# Shaping a small binder to an autophagy-related protein

A proline in a surface loop, followed by a glutamate and a lysine, marks one end of the site on this autophagy-related protein. From there the site crosses a helix to an exposed strand. The 70-residue binder lays its second and third helices against the loop and runs its tail along the strand.

Target sequence: MAKSSFKMEHTLERRQAEASHIREKYPDRIPVIVERAEKSGVPEIDKKKYLVPADLTVGQFVYVVRKRIKLGPEKAIFIFVKNILPPTASMMSVIYEEYKDEDGFLYMTYSGENTFGF

Starting binder: QEEEEEEKERLRAIIERTIQRLAKIDPEEAEILMRALRRYFGRNIIVLRNFLIAVEQALAAPKKPVEAYD

Structure prediction before any mutation:
Amino acid sequence: MAKSSFKMEHTLERRQAEASHIREKYPDRIPVIVERAEKSGVPEIDKKKYLVPADLTVGQFVYVVRKRIKLGPEKAIFIFVKNILPPTASMMSVIYEEYKDEDGFLYMTYSGENTFGF
Amino acid sequence: QEEEEEEKERLRAIIERTIQRLAKIDPEEAEILMRALRRYFGRNIIVLRNFLIAVEQALAAPKKPVEAYD
Repeated sequence: MAKSSFKMEHTLERRQAEASHIREKYPDRIPVIVERAEKSGVPEIDKKKYLVPADLTVGQFVYVVRKRIKLGPEKAIFIFVKNILPPTASMMSVIYEEYKDEDGFLYMTYSGENTFGF
Repeated sequence: QEEEEEEKERLRAIIERTIQRLAKIDPEEAEILMRALRRYFGRNIIVLRNFLIAVEQALAAPKKPVEAYD
């Protein structure tokens, strides 16, 4: 079971306060934490915190992550929420309401393998 | 083996057509992807499938900024 480094480095109280502030200040944005899966074979991302438009699709967000890690088009990337591979056509707002953490962030993990969590 | 080569040619054609569509809205990205396709010409079918996914993702690229922060 992979642990989020963001959760390990910050108390629940601080995480809740940050997410609450973002949602109040930017109600049309989703606060997302993006982290690399262990043994993923893809580059580390340079920033883990994202403010994502509510009407962005999962597929569009995957493109954003691909560009930030500078992954070549010949390589696969998969982005998971709670070990589930969400449909690429899903809106991020729908994913947020279903899978948001108790702290108010949506946690997503990316990997070069489609076997995350097994 | 001959069936796999036929599928590769089919995939290359689809990838090229998809890059041509991208060129109408993001010509710089289309040029980058076309150069990459030529670099990986003749590669195995898995590489070509990944390539198609990447090109289709580029077509879907967001119009609104996605802000990475602290």

All structures and effects on binding here are computed, and none has been tested at the bench. Each design carries substitutions in the binder and is compared with the reference, the best design so far.

## The tail and the third helix

The first design has arginine in place of both Lys64 and Glu67. Lys64 touches the target's Pro53 and pairs with its Asp55, while Glu67 bonds backbone to backbone with target Leu51. Should the binder carry both arginines, its predicted affinity will hold steady, so the reference stays. Arg64 adds a salt bridge to target Asp28 but approaches the like charge of Arg29, effects that may cancel. Arg67 keeps the backbone bond.

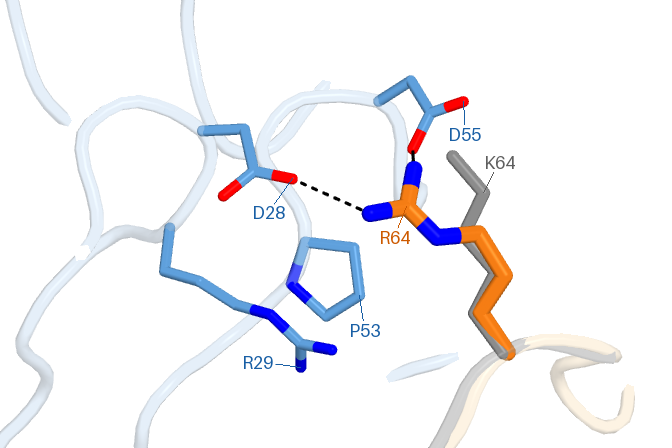
Arginine in place of Lys64 near Asp28, Arg29, Pro53 and Asp55, with the old side chain gray, the new one orange and target residues blue. Dashes in these pictures mark polar contacts in a single prediction; a bond that most other predictions lack is treated as absent in the text.

Next come asparagine in place of Ala58 and arginine in place of Ala61, both of which rest on the target's Tyr63. It would seem that the pair leaves predicted affinity much higher, and this design becomes the reference. Asn58 hydrogen-bonds to the backbone of target Pro73, while Arg61 stays on Tyr63. The binder's Arg39 also pairs with target Glu74. Better anchoring to the loop is a plausible cause, though neither substitution is tried alone.

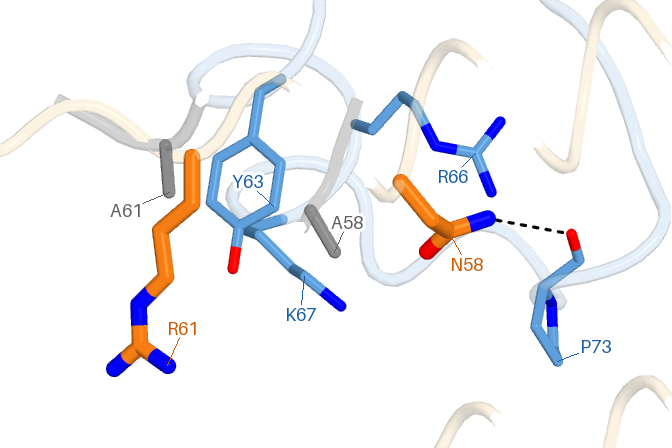
Asparagine in place of Ala58 and arginine in place of Ala61, with target Tyr63, Arg66, Lys67 and Pro73.

The third design has isoleucine in place of Gln57 and tryptophan in place of Val66. Gln57 hydrogen-bonds to the target's Arg66 and Ile77 backbone; Val66 nestles among target Val52, Leu56 and Val64. With these in place, the modeled binder appears to underperform the reference badly. Trp66 reaches more hydrophobic surface, but Ile57 cannot make glutamine's hydrogen bonds, which may matter more.

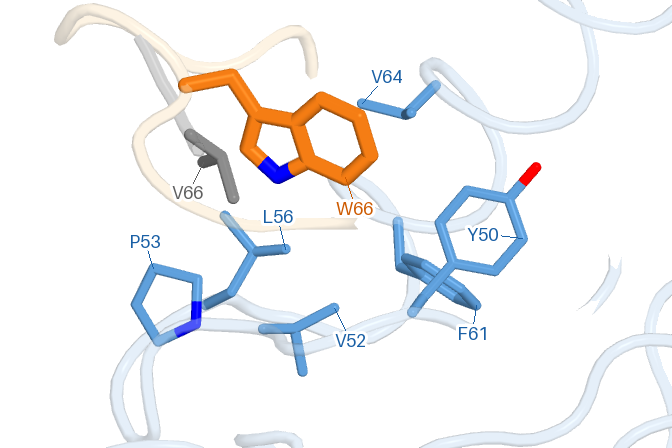
Tryptophan in place of Val66 among target Tyr50, Val52, Leu56, Phe61 and Val64, with the old binder laid onto the new pose.

## Contacts around the target's helix and loop

Now take alanine in place of Leu33, which covers target Pro73 and Glu74, and leucine in place of Pro62, which meets target Gln60, Tyr63 and Val64. If both are made, predicted binding is likely to be far poorer. No reliable bound arrangement emerges. Lost packing or a more flexible tail could be responsible.

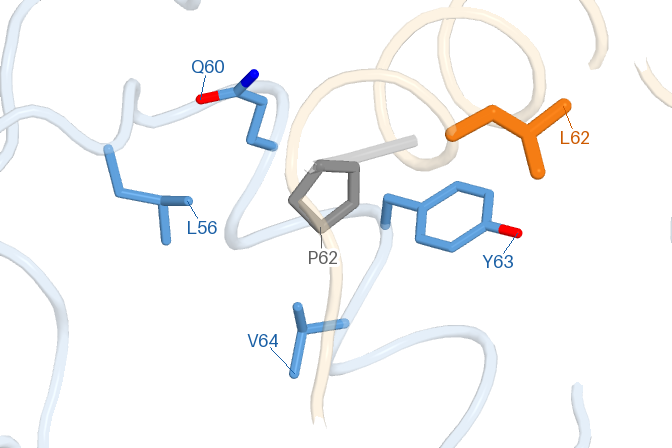
Leucine in place of Pro62, laid onto the earlier pose beside target Leu56, Gln60, Tyr63 and Val64.

Another design has tyrosine in place of Phe51, which leans on target Glu74, and arginine in place of the hydrogen-bonding Gln57. Predicted binding worsens sharply, and the binder's placement is uncertain. Arginine may be too long for glutamine's niche and would face the positive charge of target Arg66.

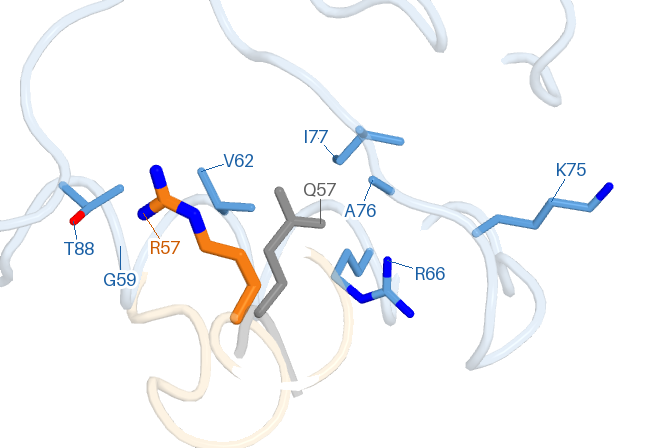
Arginine in place of Gln57, laid onto the earlier pose near target Val62, Arg66, Ala76 and Ile77.

Leucine in place of Ala60 comes with glutamine in place of Asp70. Ala60 only grazes the target's helix, while Asp70 pairs with target Lys47. Should the binder carry both, its computed affinity will stay about level. Leu60 settles on target Gly59 and Gln60, and Gln70 gives up the salt bridge. The changes may offset each other, or both may be minor.

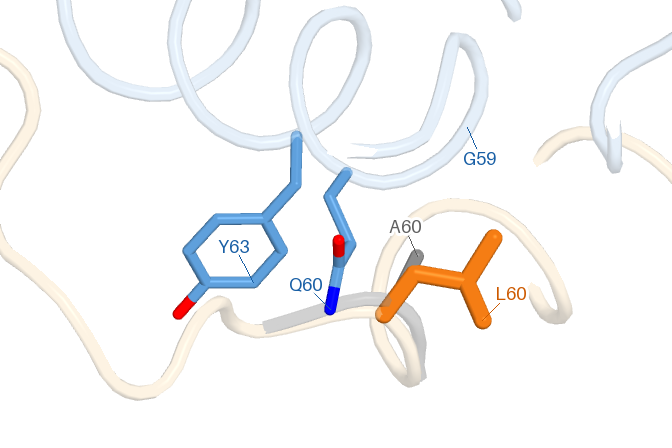
Leucine in place of Ala60, with target Gly59, Gln60 and Tyr63.

The next design has tyrosine in place of Ala54 and serine in place of Tyr69. Ala54 fits against the target loop from Glu74 to Ala76. Tyr69 lies among target Ile22, Lys49, Tyr50 and Leu51 and hydrogen-bonds to Glu18. It would seem that these substitutions leave predicted affinity much lower. Ser69 retains only a backbone bond to Lys49, and Tyr54 shifts to target Arg66 and Pro73. An emptied pocket and a crowded loop could both contribute.

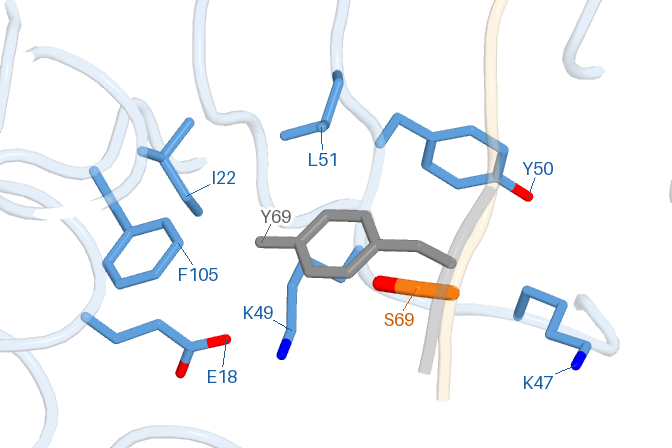
Serine in place of Tyr69, with target Glu18, Ile22, Lys49, Tyr50 and Leu51.

Histidine in place of Tyr40, which just brushes target Glu74, is paired with tryptophan in place of Gln57, the partner of target Arg66 and Ile77. With these in place, the binder is predicted to fall far behind the reference, and it finds no convincing position. Like isoleucine and arginine, tryptophan probably cannot reproduce glutamine's fit and hydrogen bonding.

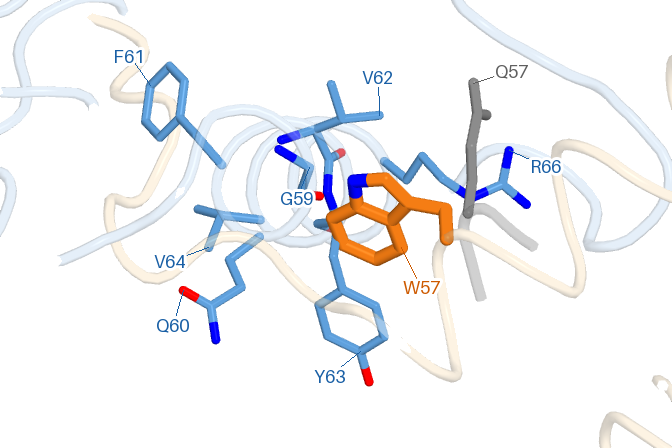
Tryptophan in place of Gln57, laid onto the earlier pose near target Val62, Tyr63 and Arg66.

Now consider leucine in place of both Glu29, which pairs with target Lys67, and Ala54, which sits against the loop. If both are made, modeled binding is likely to be much poorer. The salt bridge goes, and although Leu54 keeps alanine's neighbors, the binder's Ile32 and Leu33 lose the loop. Extra bulk may push these surfaces apart.

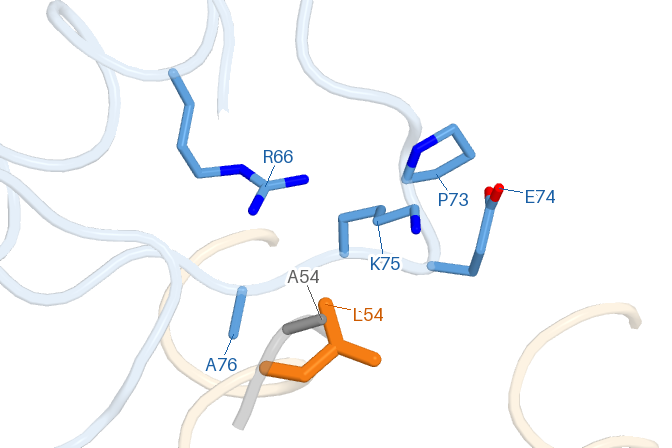
Leucine in place of Ala54, with target Arg66 and the loop from Pro73 to Ala76.

Tyrosine in place of Asn58, which bonds to the target's Pro73 backbone, accompanies tryptophan in place of Val66 in the tail's hydrophobic patch. Predicted binding worsens greatly. Tyr58 trades that bond for one to target Arg66, and several second-helix contacts with the loop disappear. Trp66 again spreads over more surface, but either ring may be too bulky.

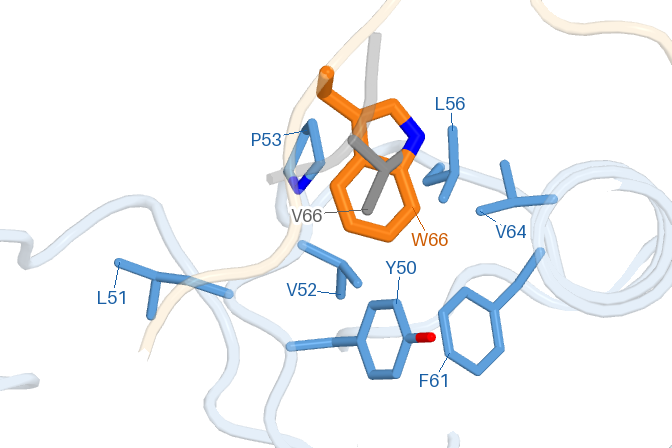
Tryptophan in place of Val66, with target Tyr50, Val52, Pro53, Phe61 and Val64.

The following design has tryptophan in place of Tyr40, at the fringe of target Glu74, and leucine in place of Arg61, on target Tyr63. Should the binder carry both, its expected affinity will hold steady, leaving the reference unchanged. Trp40 makes no lasting contact, while Leu61 still covers Tyr63. A positive charge at 61 thus seems dispensable.

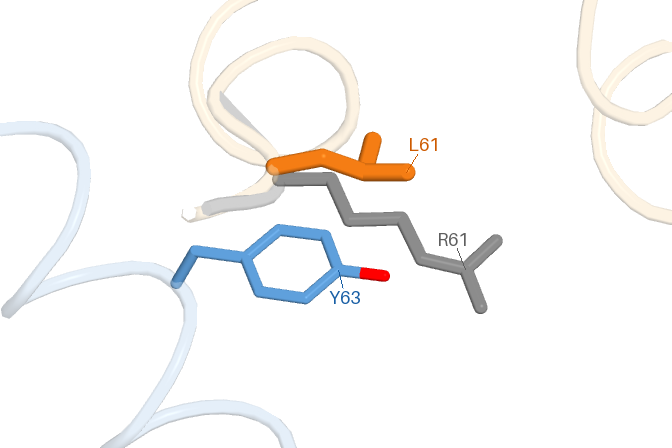
Leucine in place of Arg61, beside target Tyr63.

## The loop and the neighboring phenylalanine

Next are lysine in place of Ala36, which scarcely reaches target Glu74, and leucine in place of Ile53, which lies on target Ala76 and Phe78. It would seem that the pair leaves predicted affinity higher, and this design becomes the reference. Lys36 rests against Glu74 without a clear salt bridge, and Leu53 keeps the same partners. A positive charge near the glutamate or a better hydrophobic fit could explain the gain.

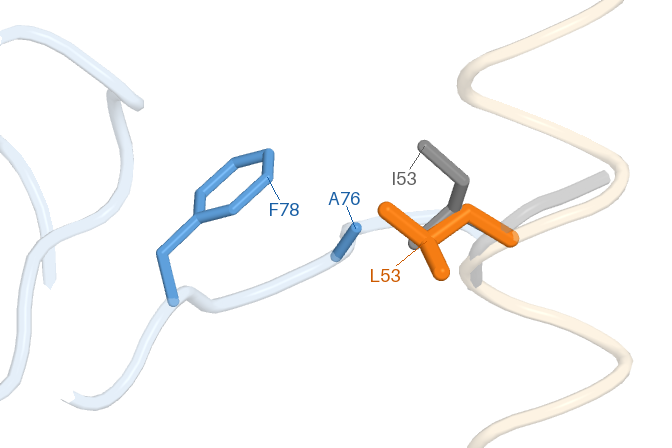
Leucine in place of Ile53, with target Ala76 and Phe78.

Glutamine in place of Lys36 then joins leucine in place of Ala54; both old residues touch target Glu74. With these in place, the modeled binder appears to trail the reference by a wide margin. Gln36 only skims the target, and the binder's Leu33 and Phe51 lose Glu74. Crowding at 54 is again a suspect.

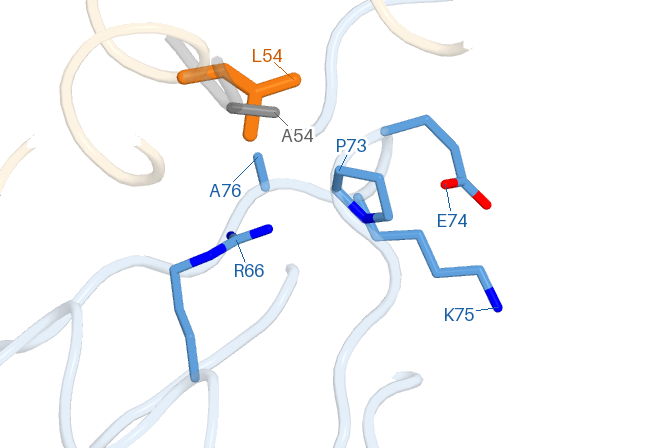
Leucine in place of Ala54, among target Arg66, Pro73, Glu74, Lys75 and Ala76.

Another design has alanine in place of Glu29, the partner of target Lys67, and arginine in place of Asn50, which hardly touches target Ala76. If both are made, predicted binding is likely to be comparable, so neither is kept. Arg50 reaches target Phe78 and the Gly112 backbone. Either this compensates for the lost salt bridge, or that bridge contributes little.

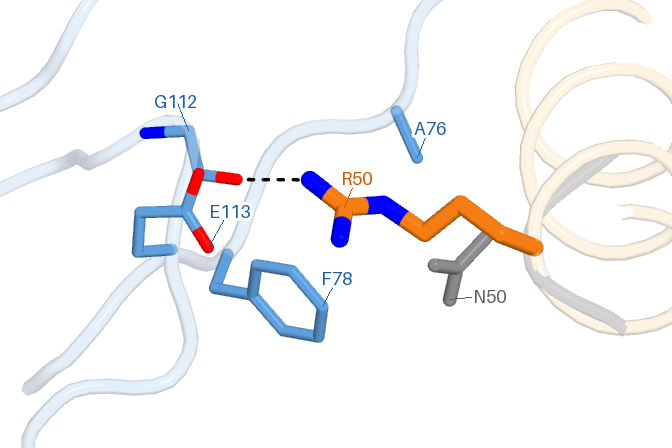
Arginine in place of Asn50, with target Ala76, Phe78, Gly112 and Glu113.

## The tail and the helical face

Valine in place of Ile32, at the edge of target Pro73, comes with arginine in place of Ala68, which touches target Lys47 and Tyr50. Predicted binding worsens. Val32 remains peripheral. The new arginine pairs with target Asp46 but lies close to the target's own Arg68, and repulsion may outweigh that gain.

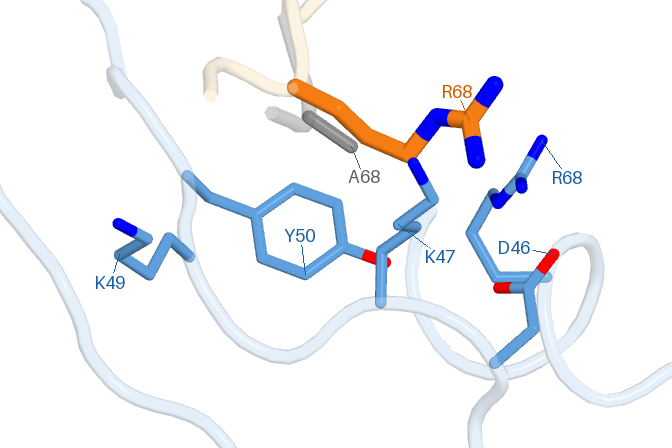
Arginine in place of Ala68, near target Asp46, Lys47, Tyr50 and Arg68.

Leucine in place of the loop-facing Ala54 returns, now with phenylalanine in place of Ala68, beside target Lys47 and Tyr50. Should the binder carry both, its predicted affinity will fall steeply. Phe68 adds contact with target Arg68, but the binder's Leu33 and Phe51 again lose Glu74. That repeated loss points to Leu54.

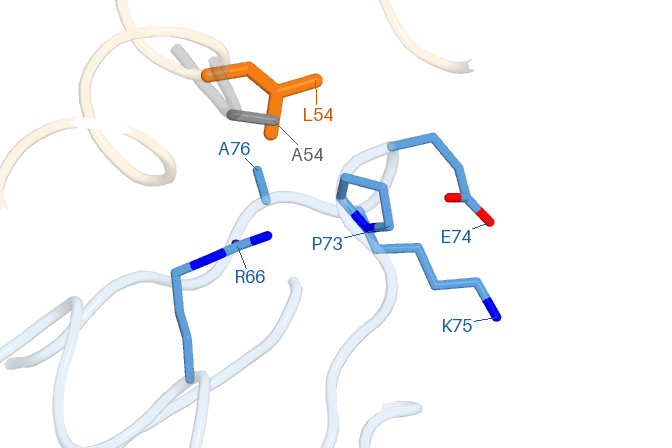
Leucine in place of Ala54, facing target Pro73, Glu74, Lys75 and Ala76.

Glutamate in place of Ala54, against the loop, is combined with glutamine in place of Asp70, now barely touching target Lys47 and Lys49. It would seem that these leave computed affinity far lower, with no dependable bound structure. Gln70 was tolerated earlier, so suspicion falls on Glu54, which brings bulk and negative charge beside target Glu74.

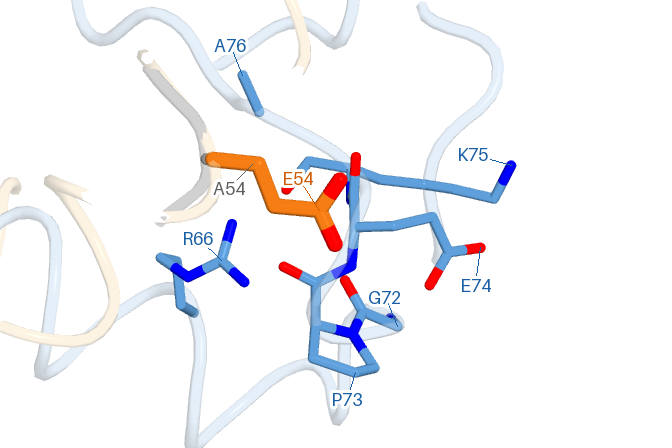
Glutamate in place of Ala54, laid onto the earlier pose near target Arg66, Pro73, Glu74 and Lys75.

Glutamate in place of Tyr40, which grazes target Glu74, accompanies methionine in place of Pro65, which has no lasting contact. With these in place, the binder is predicted to match the reference, which stays. Glu40 makes no steady contact, and Met65 bonds to target Arg29 only through its backbone. Both side chains seem peripheral.

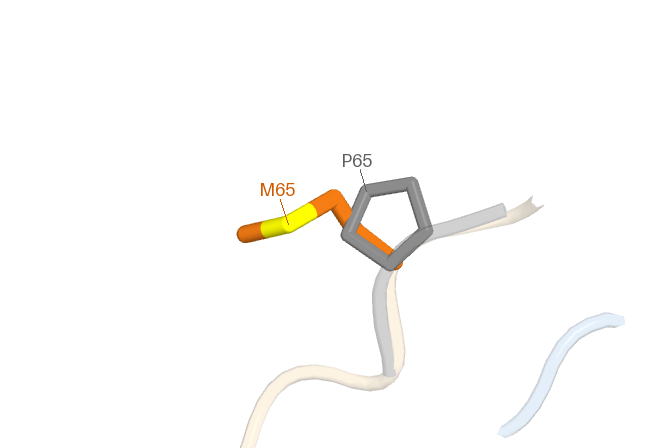
Methionine in place of Pro65, with no target residue near enough to draw.

## What the target asks of a binder

The best design carries Lys36, Leu53, Asn58 and Arg61. It is predicted to bind far better than the start, with a confidently modeled interface.

Final binder: QEEEEEEKERLRAIIERTIQRLAKIDPEEAEILMRKLRRYFGRNIIVLRNFLLAVEQNLARPKKPVEAYD

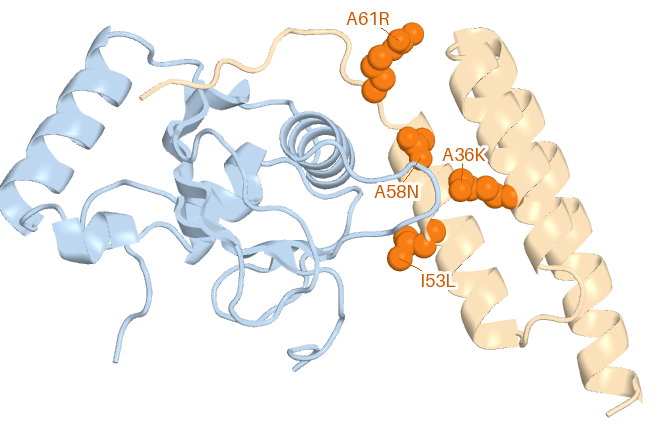
The final complex, with the target pale blue, the binder pale orange and side chains that differ from the start as orange spheres.

Because substitutions come in pairs, single-position preferences are inferences. Around the target's Pro73 loop, the predictions favor a small alanine at binder position 54, glutamine at 57 to bond with target Arg66 and Ile77, and asparagine at 58 to reach the loop's backbone. Leu33, Phe51 and Leu53 supply hydrophobic packing, with Lys36 beside target Glu74.

In the binder's tail, the predictions favor keeping Pro62 against the target's helix, a compact valine at 66, alanine at 68 and tyrosine in the pocket at 69. Position 61 accepts arginine or leucine over target Tyr63, and positions 40, 60, 64, 65, 67 and 70 appear more forgiving. The modeled results argue against enlarging Ala54, replacing Gln57, putting bulky rings at 58 or 66, or bringing positive charge close to the target's Arg68.